# Tuning a minibinder against the TMED5 GOLD domain

The target is the GOLD domain of mouse transmembrane emp24 domain-containing protein 5 (TMED5), and the binder is a 67-residue miniprotein.

Target sequence: KECFYQPMPLKASLEIEYQVLDGGELDIDFHLTSPEGRTLVFEQRKSDGVHTIETEDGDYMFCFDNTFSTISEKVIFFELIL

Starting design: RRERRELRRRLYRFLLRRYPELREGGFNMFILVEDRDRDILVAVDGNGRIIALYDYPEIIEEAEAAQ

Predicted starting complex, target first:
């Protein structure tokens, strides 16, 4: 499980896209958490995803989780459009 | 969307061939940060450590020229 934070200002646009490039069934669990700790996106066993949100002020957390899989290594392309 | 996914896979294979240090560094993720006119591709390992930085438009051009 690997998590990243992106600080965002109030009322900005945050667009994200991810794609599993390699590993196992080409799937990953992904979640996005608001600065207040609220889960905004929760996706399981997906090969890709695209999301756009209007931000609050604070740090947004993005997590990619591979613990469901017996394949320990996956390669992800994660795109942040600010 | 399908074409972008294929491009990313082709870029991945190209980068591993062209920059073998990615394999040696334990690379597991590309992060592309698009902030206005500055598109930087960051390669990181499983601990979030930066292994490499690439100028994304240049790397895409290089990968396309190699096919």
């Amino acid at each position: 499980k690997e998590c990243f934070y992106q600080p965002m200002p109030l009322k900005a646009s945050l667009e994200i896209e991810y794609q599993v490039l390699d590993g196992g069934e080409l799937d990953i669990d992904f979640h996005l958490t608001s600065p207040e700790g609220r889960t905004l996106v929760f996706e399981q066993r997906k090969s890709d995803g695209v999301h756009t949100i209007e931000t609050e002020d604070g740090d947004y957390m993005f997590c990619f989780d591979n613990t469901f899989s017996t394949i320990s290594e996956k390669v992800i392309f994660f795109e942040l459009i600010l | 969307r399908r074409e972008r996914r294929e491009l990313r896979r082709r870029l991945y294979r190209f980068l591993l061939r062209r920059y073998p240090e990615l394999r040696e560094g334990g690379f597991n993720m590309f992060i592309l940060v698009e902030d206005r006119d500055r598109d930087i591709l960051v390669a990181v390992d499983g601990n979030g450590r930066i292994i490499a930085l690439y100028d994304y438009p240049e790397i895409i051009e290089e990968a396309e020229a190699a096919q």

The binder's first strand lies along a target strand, pairing backbones from target Ile76 to Leu82. On one face, binder Met29 and Ile31 meet a hydrophobic patch around target Phe4. On the other, binder Phe30, Leu32, Leu41 and Tyr56 gather around target Phe77. The binder's first helix adds Arg4, Arg5 and Arg8, which between them reach the target's acidic Glu17, Asp48 and Glu79.

All structures and outcomes here come from computed predictions, not measurements. Each round mutates the running best, initially the starting design, and is judged against it.

## 1. Leu32 to Ala and Val33 to Gly

In the prediction, these mutations probably render the binder less sticky toward the target. Binder Leu32 rests against target Phe77 and Glu79 and pairs with the backbone of Phe78 and Leu80, whereas alanine holds no lasting contact. Binder Val33 only grazes the target, but a flexible glycine there may loosen the strand. Either mutation could be responsible, and neither is kept.

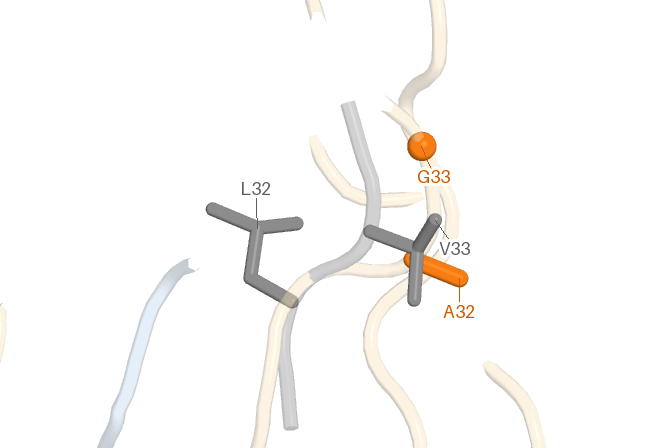
Binder Leu32 to Ala and Val33 to Gly, with the old binder overlaid on the new pose: old side chains are gray, new ones orange, and target residues, blue in close-ups, are too distant to appear here. The close-ups each come from a single predicted structure, whose polar contacts are dashed; a bond that most other predictions lack is treated as absent in the text.

## 2. Asp35 to Leu

Predicted binding after this mutation is weaker. Binder Asp35 sits against target Leu82 at the end of the paired strands, while leucine hardly reaches it, and binder Met29 loses target Phe4. A hydrophobic neighbor evidently does not guarantee that leucine will pack. Asp35 stays.

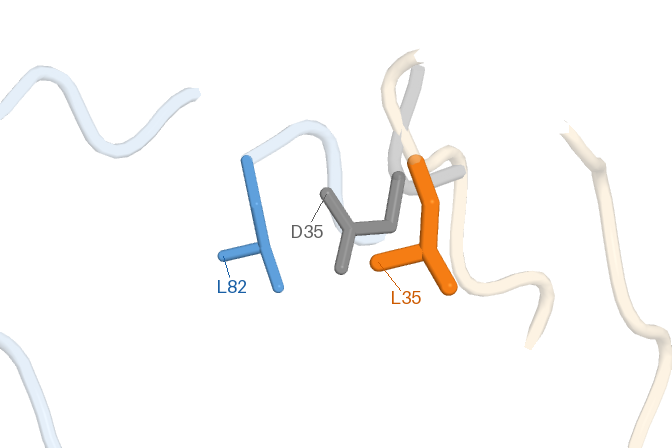
Binder Asp35 to Leu, beside target Leu82.

## 3. Asp35 to Pro

Introducing proline probably decreases the binder's predicted affinity. Contact with target Leu82 again fades, although binder Arg38 gains a salt bridge to target Glu79. Proline lacks a backbone NH and generally suits strands poorly, which may contribute. It is not kept.

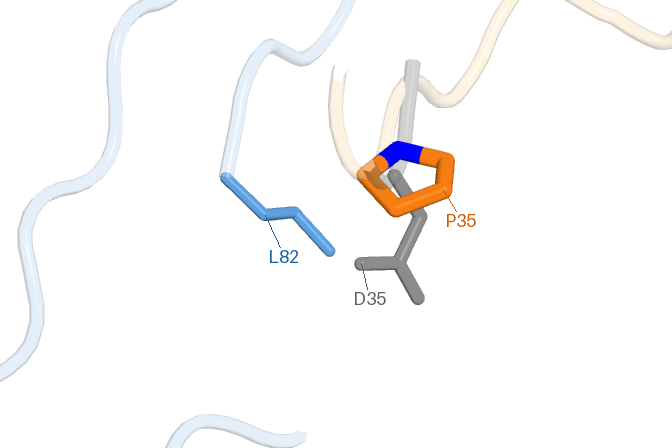
Binder Asp35 to Pro, beside target Leu82.

## 4. Leu32 to Tyr

The model says this mutation weakens the interface. Tyrosine still lies against target Phe77 and Glu79 and keeps the backbone hydrogen bond to Phe78, but loses the one to Leu80. The larger ring may fit only by disturbing the strand pairing. Leu32 stays.

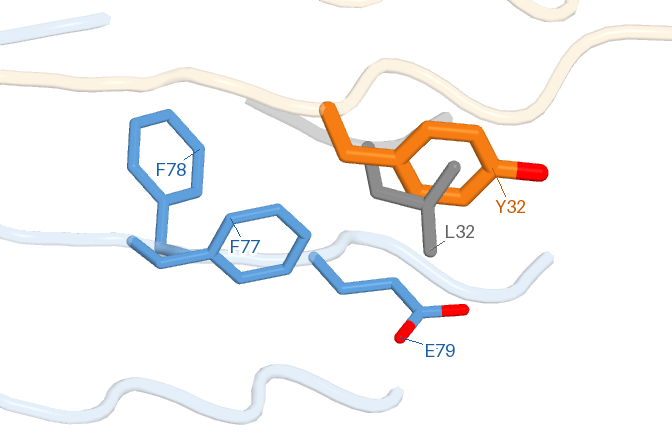
Binder Leu32 to Tyr, with target Phe77, Phe78 and Glu79.

## 5. Ile31 to Leu

With this mutation, the binder is expected to bind about as before. Isoleucine touches target Phe4 and Phe78, while leucine keeps only Phe78. Binder Met29 now also reaches that ring, perhaps compensating within the same hydrophobic patch. The starting design remains the running best.

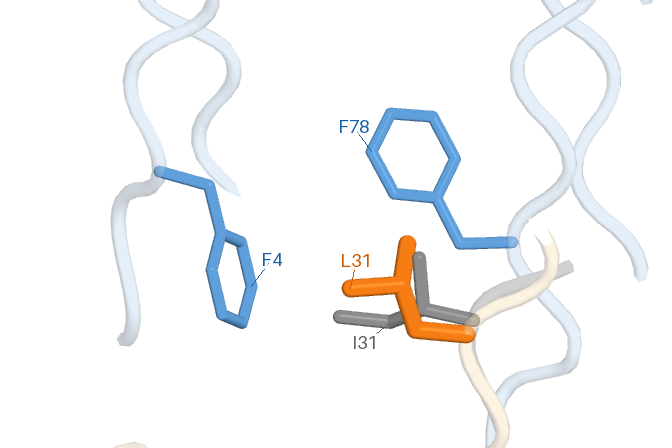
Binder Ile31 to Leu, with target Phe4 and Phe78.

## 6. Glu34 to Arg and Ala43 to Val

Together, these mutations render the modelled binder stickier. Binder Glu34 places a negative charge near target Glu79. Arginine turns that repulsion into a salt bridge while preserving the backbone bonds to target Leu80 and Leu82.

Binder position 43, in the second strand, has no persistent target contact either way, though valine's preference for strands could steady the fold. This round cannot divide the credit, and both mutations enter the running best.

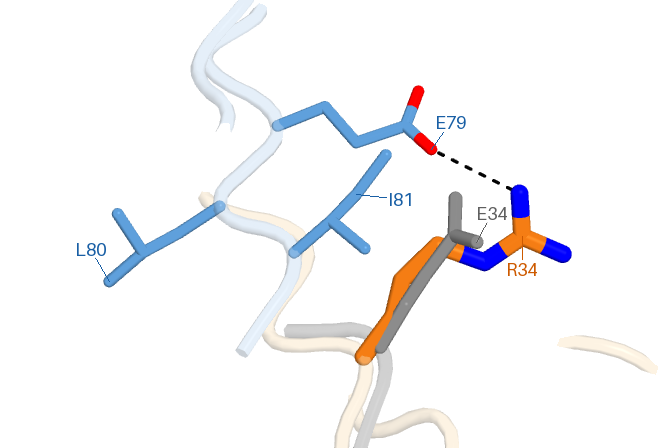
Binder Glu34 to Arg, with target Glu79, Leu80 and Ile81.

## 7. Phe30 to Leu and Gly48 to His

Computed binding after this pair is about the same. The binder shifts, so that position 30 pairs with target Lys74 and Ile76 instead of Ile76 and Phe78, and its packing against target Leu21, Val75 and Phe77 disappears. In a binder loop, His48 hydrogen-bonds to target Glu2, which glycine only brushes, possibly offsetting the loss. Neither mutation is kept.

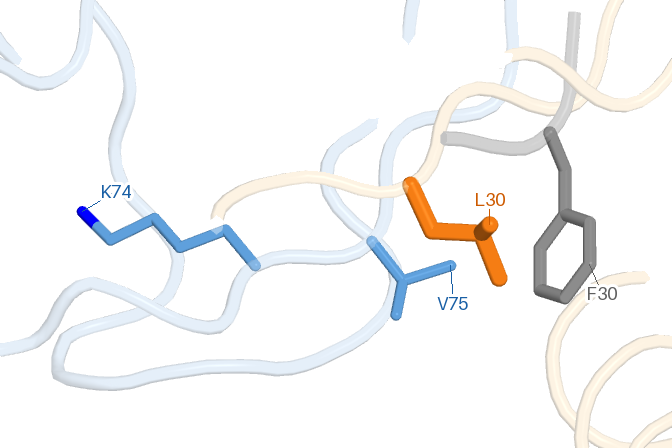
Binder Phe30 to Leu, with the old binder overlaid on the new pose near target Lys74 and Val75.

## 8. Gly26 to His

Introducing histidine into this binder loop leaves predicted affinity essentially unchanged. It retains glycine's backbone bond to target Lys74 and adds hydrogen bonds to Ser72 and Glu73. Meanwhile, binder Tyr12 loses its packing with target Leu21 and its hydrogen bond to Asp22, so gains and losses may cancel. Gly26 stays.

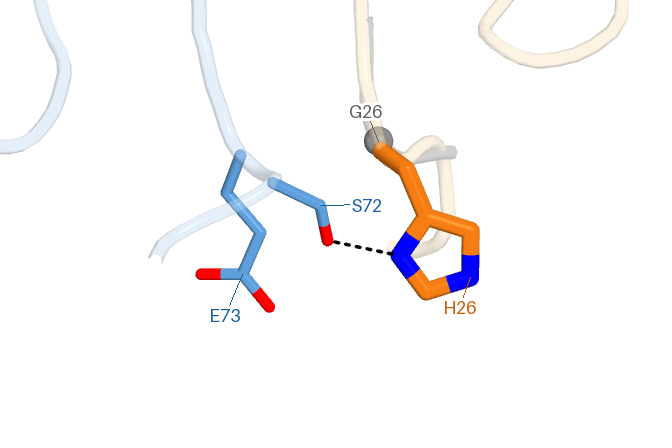
Binder Gly26 to His, with target Ser72 and Glu73.

## 9. Arg4 to Phe, Arg34 to Glu and Tyr56 to Leu

The model says this trio greatly weakens the interface. Binder position 4 loses its salt bridges to target Glu17 and Glu79, and position 34 again confronts Glu79 with a like charge. Binder Leu56 lacks tyrosine's contact with target Phe77, and binder Leu41 loses that ring too. Charge pairing and packing suffer together, so no single cause can be assigned. All three are discarded.

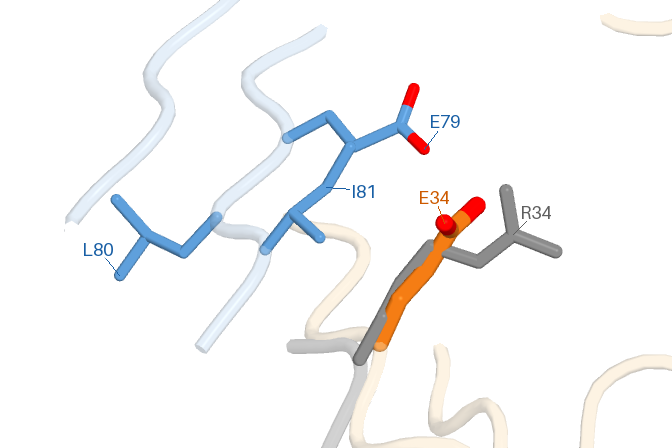
Binder Arg34 to Glu, with target Glu79, Leu80 and Ile81.

## 10. Phe30 to Ile, Arg34 to Leu and Asp35 to Val

Carrying these three, the binder is predicted to bind about as readily as before. Its strand slides by two residues: binder Ile30 pairs with target Lys74 and Ile76, and binder Leu34 with target Phe78 and Leu80. Leu34 gives up the salt bridge but lies against target Phe77 and Glu79, while binder Val35 only skims target Leu80. The new hydrophobic packing may make this alternative register workable. The running best is unchanged.

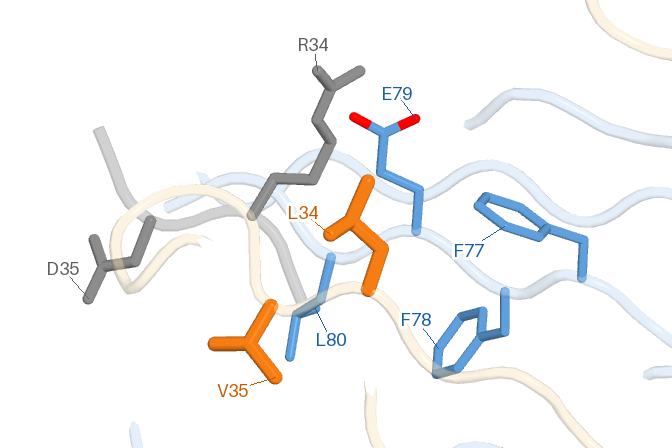
Binder Arg34 to Leu and Asp35 to Val, with the old binder overlaid on the new pose along target Phe77 to Leu80.

## 11. Arg23 to Tyr and Leu41 to Trp

These mutations render the binder far less sticky in the prediction. Beforehand, binder Arg23 scarcely meets target Glu73, and binder Leu41 leans on target Phe77. Afterward the binder cannot be placed reliably, so contacts offer no explanation. Crowding by the bulky tryptophan is plausible but unproven. Both are dropped.

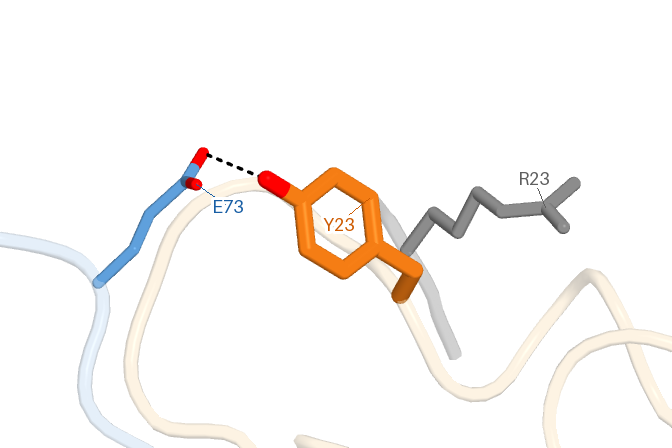
Binder Arg23 to Tyr, with the old binder overlaid on the new pose near target Glu73.

## 12. Arg4 to Phe

Predicted binding after this mutation alone is about the same. The salt bridges from binder position 4 to target Glu17 and Glu79 vanish, and phenylalanine finds no stable partner. Those bridges seem dispensable, perhaps because binder Arg8 serves the same acidic patch. Arg4 stays.

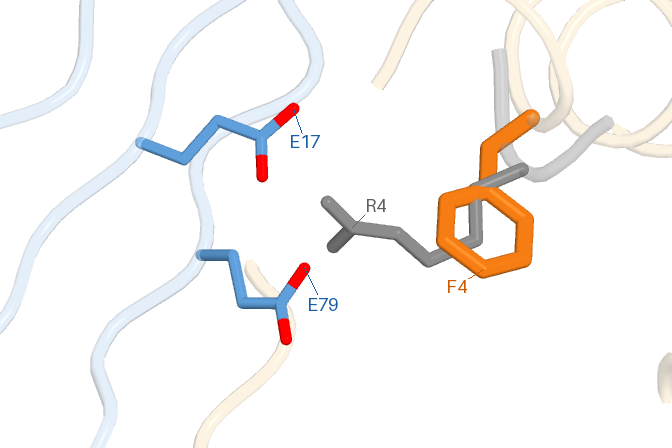
Binder Arg4 to Phe, with target Glu17 and Glu79.

## 13. Arg34 to Glu

Introducing this reversal alone leaves computed affinity roughly unchanged. The salt bridge to target Glu79 becomes a like-charge encounter, but the backbone bonds to target Leu80 and Leu82 and the packing against Ile81 survive. Arg34 stays.

The gain in round 6 therefore cannot simply be credited to charge, and binder Val43 may matter. Likewise, the large loss in round 9 points to Tyr56 to Leu or to the mutations acting in combination.

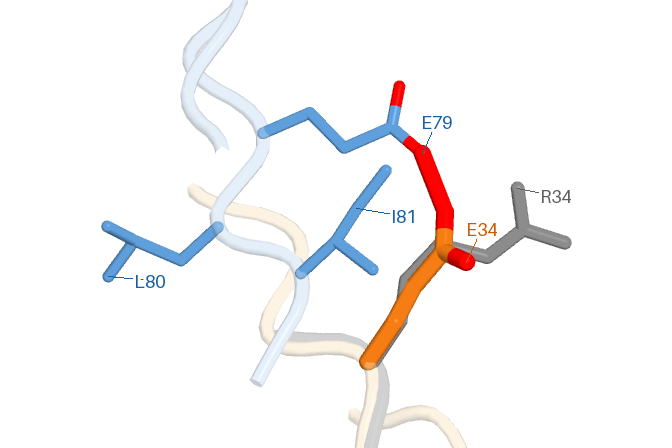
Binder Arg34 to Glu, beside target Glu79, Leu80 and Ile81.

## 14. Phe30 to Leu

The model says this mutation strengthens the interface. Unlike in round 7, leucine preserves the backbone bonds to target Ile76 and Phe78 and still touches Phe77. It releases target Val75 and Leu21, and binder Arg8 and Arg9 now reach Leu21, with Arg9 bonding to its backbone. The smaller side chain may let the helix settle differently, although some helix contacts are lost too. Leu30 joins the running best.

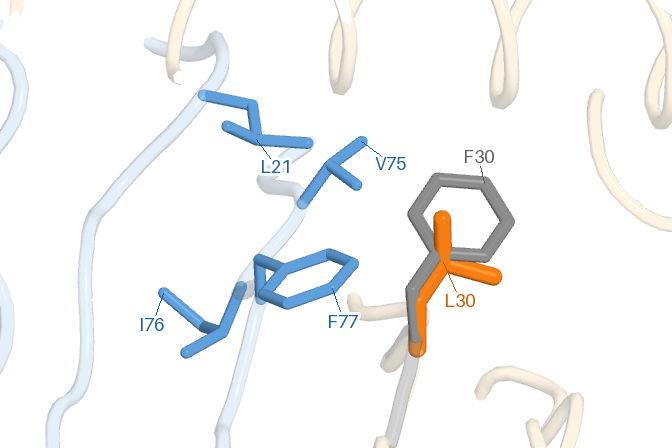
Binder Phe30 to Leu, with target Leu21, Val75, Ile76 and Phe77.

## 15. Arg23 to Ser, Phe27 to Ile and Leu32 to Asn

With these mutations, the binder is predicted to bind more readily. Binder Ile27 keeps phenylalanine's contacts with target Glu2 and Phe64, and exchanges target Ile28, Lys74 and Ile76 for Lys1, Asp65 and Asn66. Binder Ser23 makes only glancing contact with target Glu73, where arginine has no steady partner.

Binder Asn32 is polar but close to leucine in size. It retains the packing against target Phe77 and Glu79 and both backbone bonds, which the alanine and tyrosine variants do not fully preserve. Size may thus matter more there than hydrophobicity. None of the three is tested alone, and all are carried forward.

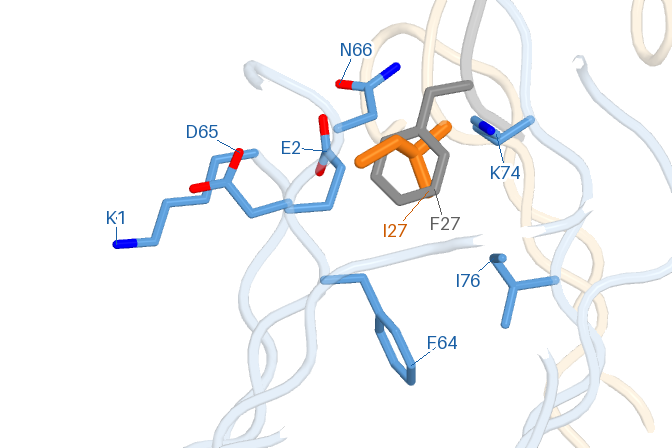
Binder Phe27 to Ile, with target Lys1, Glu2, Phe64, Asp65, Asn66, Lys74 and Ile76.

## What this target wants from a binder

The best design overall comes from round 15. It carries Ser23, Ile27, Leu30, Asn32, Arg34 and Val43, and its confidently predicted interface ranks far above the starting one.

Final design: RRERRELRRRLYRFLLRRYPELSEGGINMLINVRDRDRDILVVVDGNGRIIALYDYPEIIEEAEAAQ

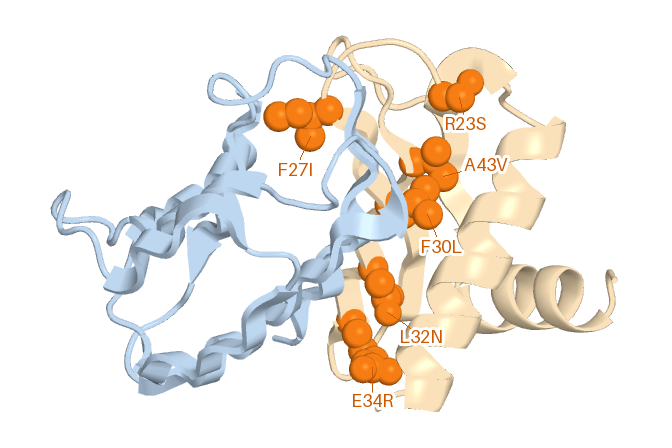
The final complex, with the target pale blue, the binder pale orange and side chains that differ from the start as orange spheres.

The predictions favor continuous backbone pairing between binder positions 26, 28, 30, 32 and 34 and the target stretch from Ser72 to Leu82. On one face, hydrophobic binder Ile27, Met29 and Ile31 cover target Phe4, Phe64 and Phe78. On the other, target Phe77 is best served by medium-sized binder residues, Leu30 and either Asn or Leu at 32, with Tyr56 alongside.

Binder arginines on the first helix and at 34 complement the target's acidic residues, though Arg4 and Arg34 can each be replaced singly at little predicted cost. Binder Tyr12 covers target Leu21 and Asp22, and binder Asp35 maintains contact with target Leu82.

In the binder, the predictions disfavor tyrosine at 32, leucine at 35, and probably also proline at 35 or trimming 32 and 33 together. They most strongly disfavor combining Tyr23 with Trp41, or replacing Arg4, Arg34 and Tyr56 at once. Both sets alter a neighbor of target Phe77, which suggests particular care around that ring.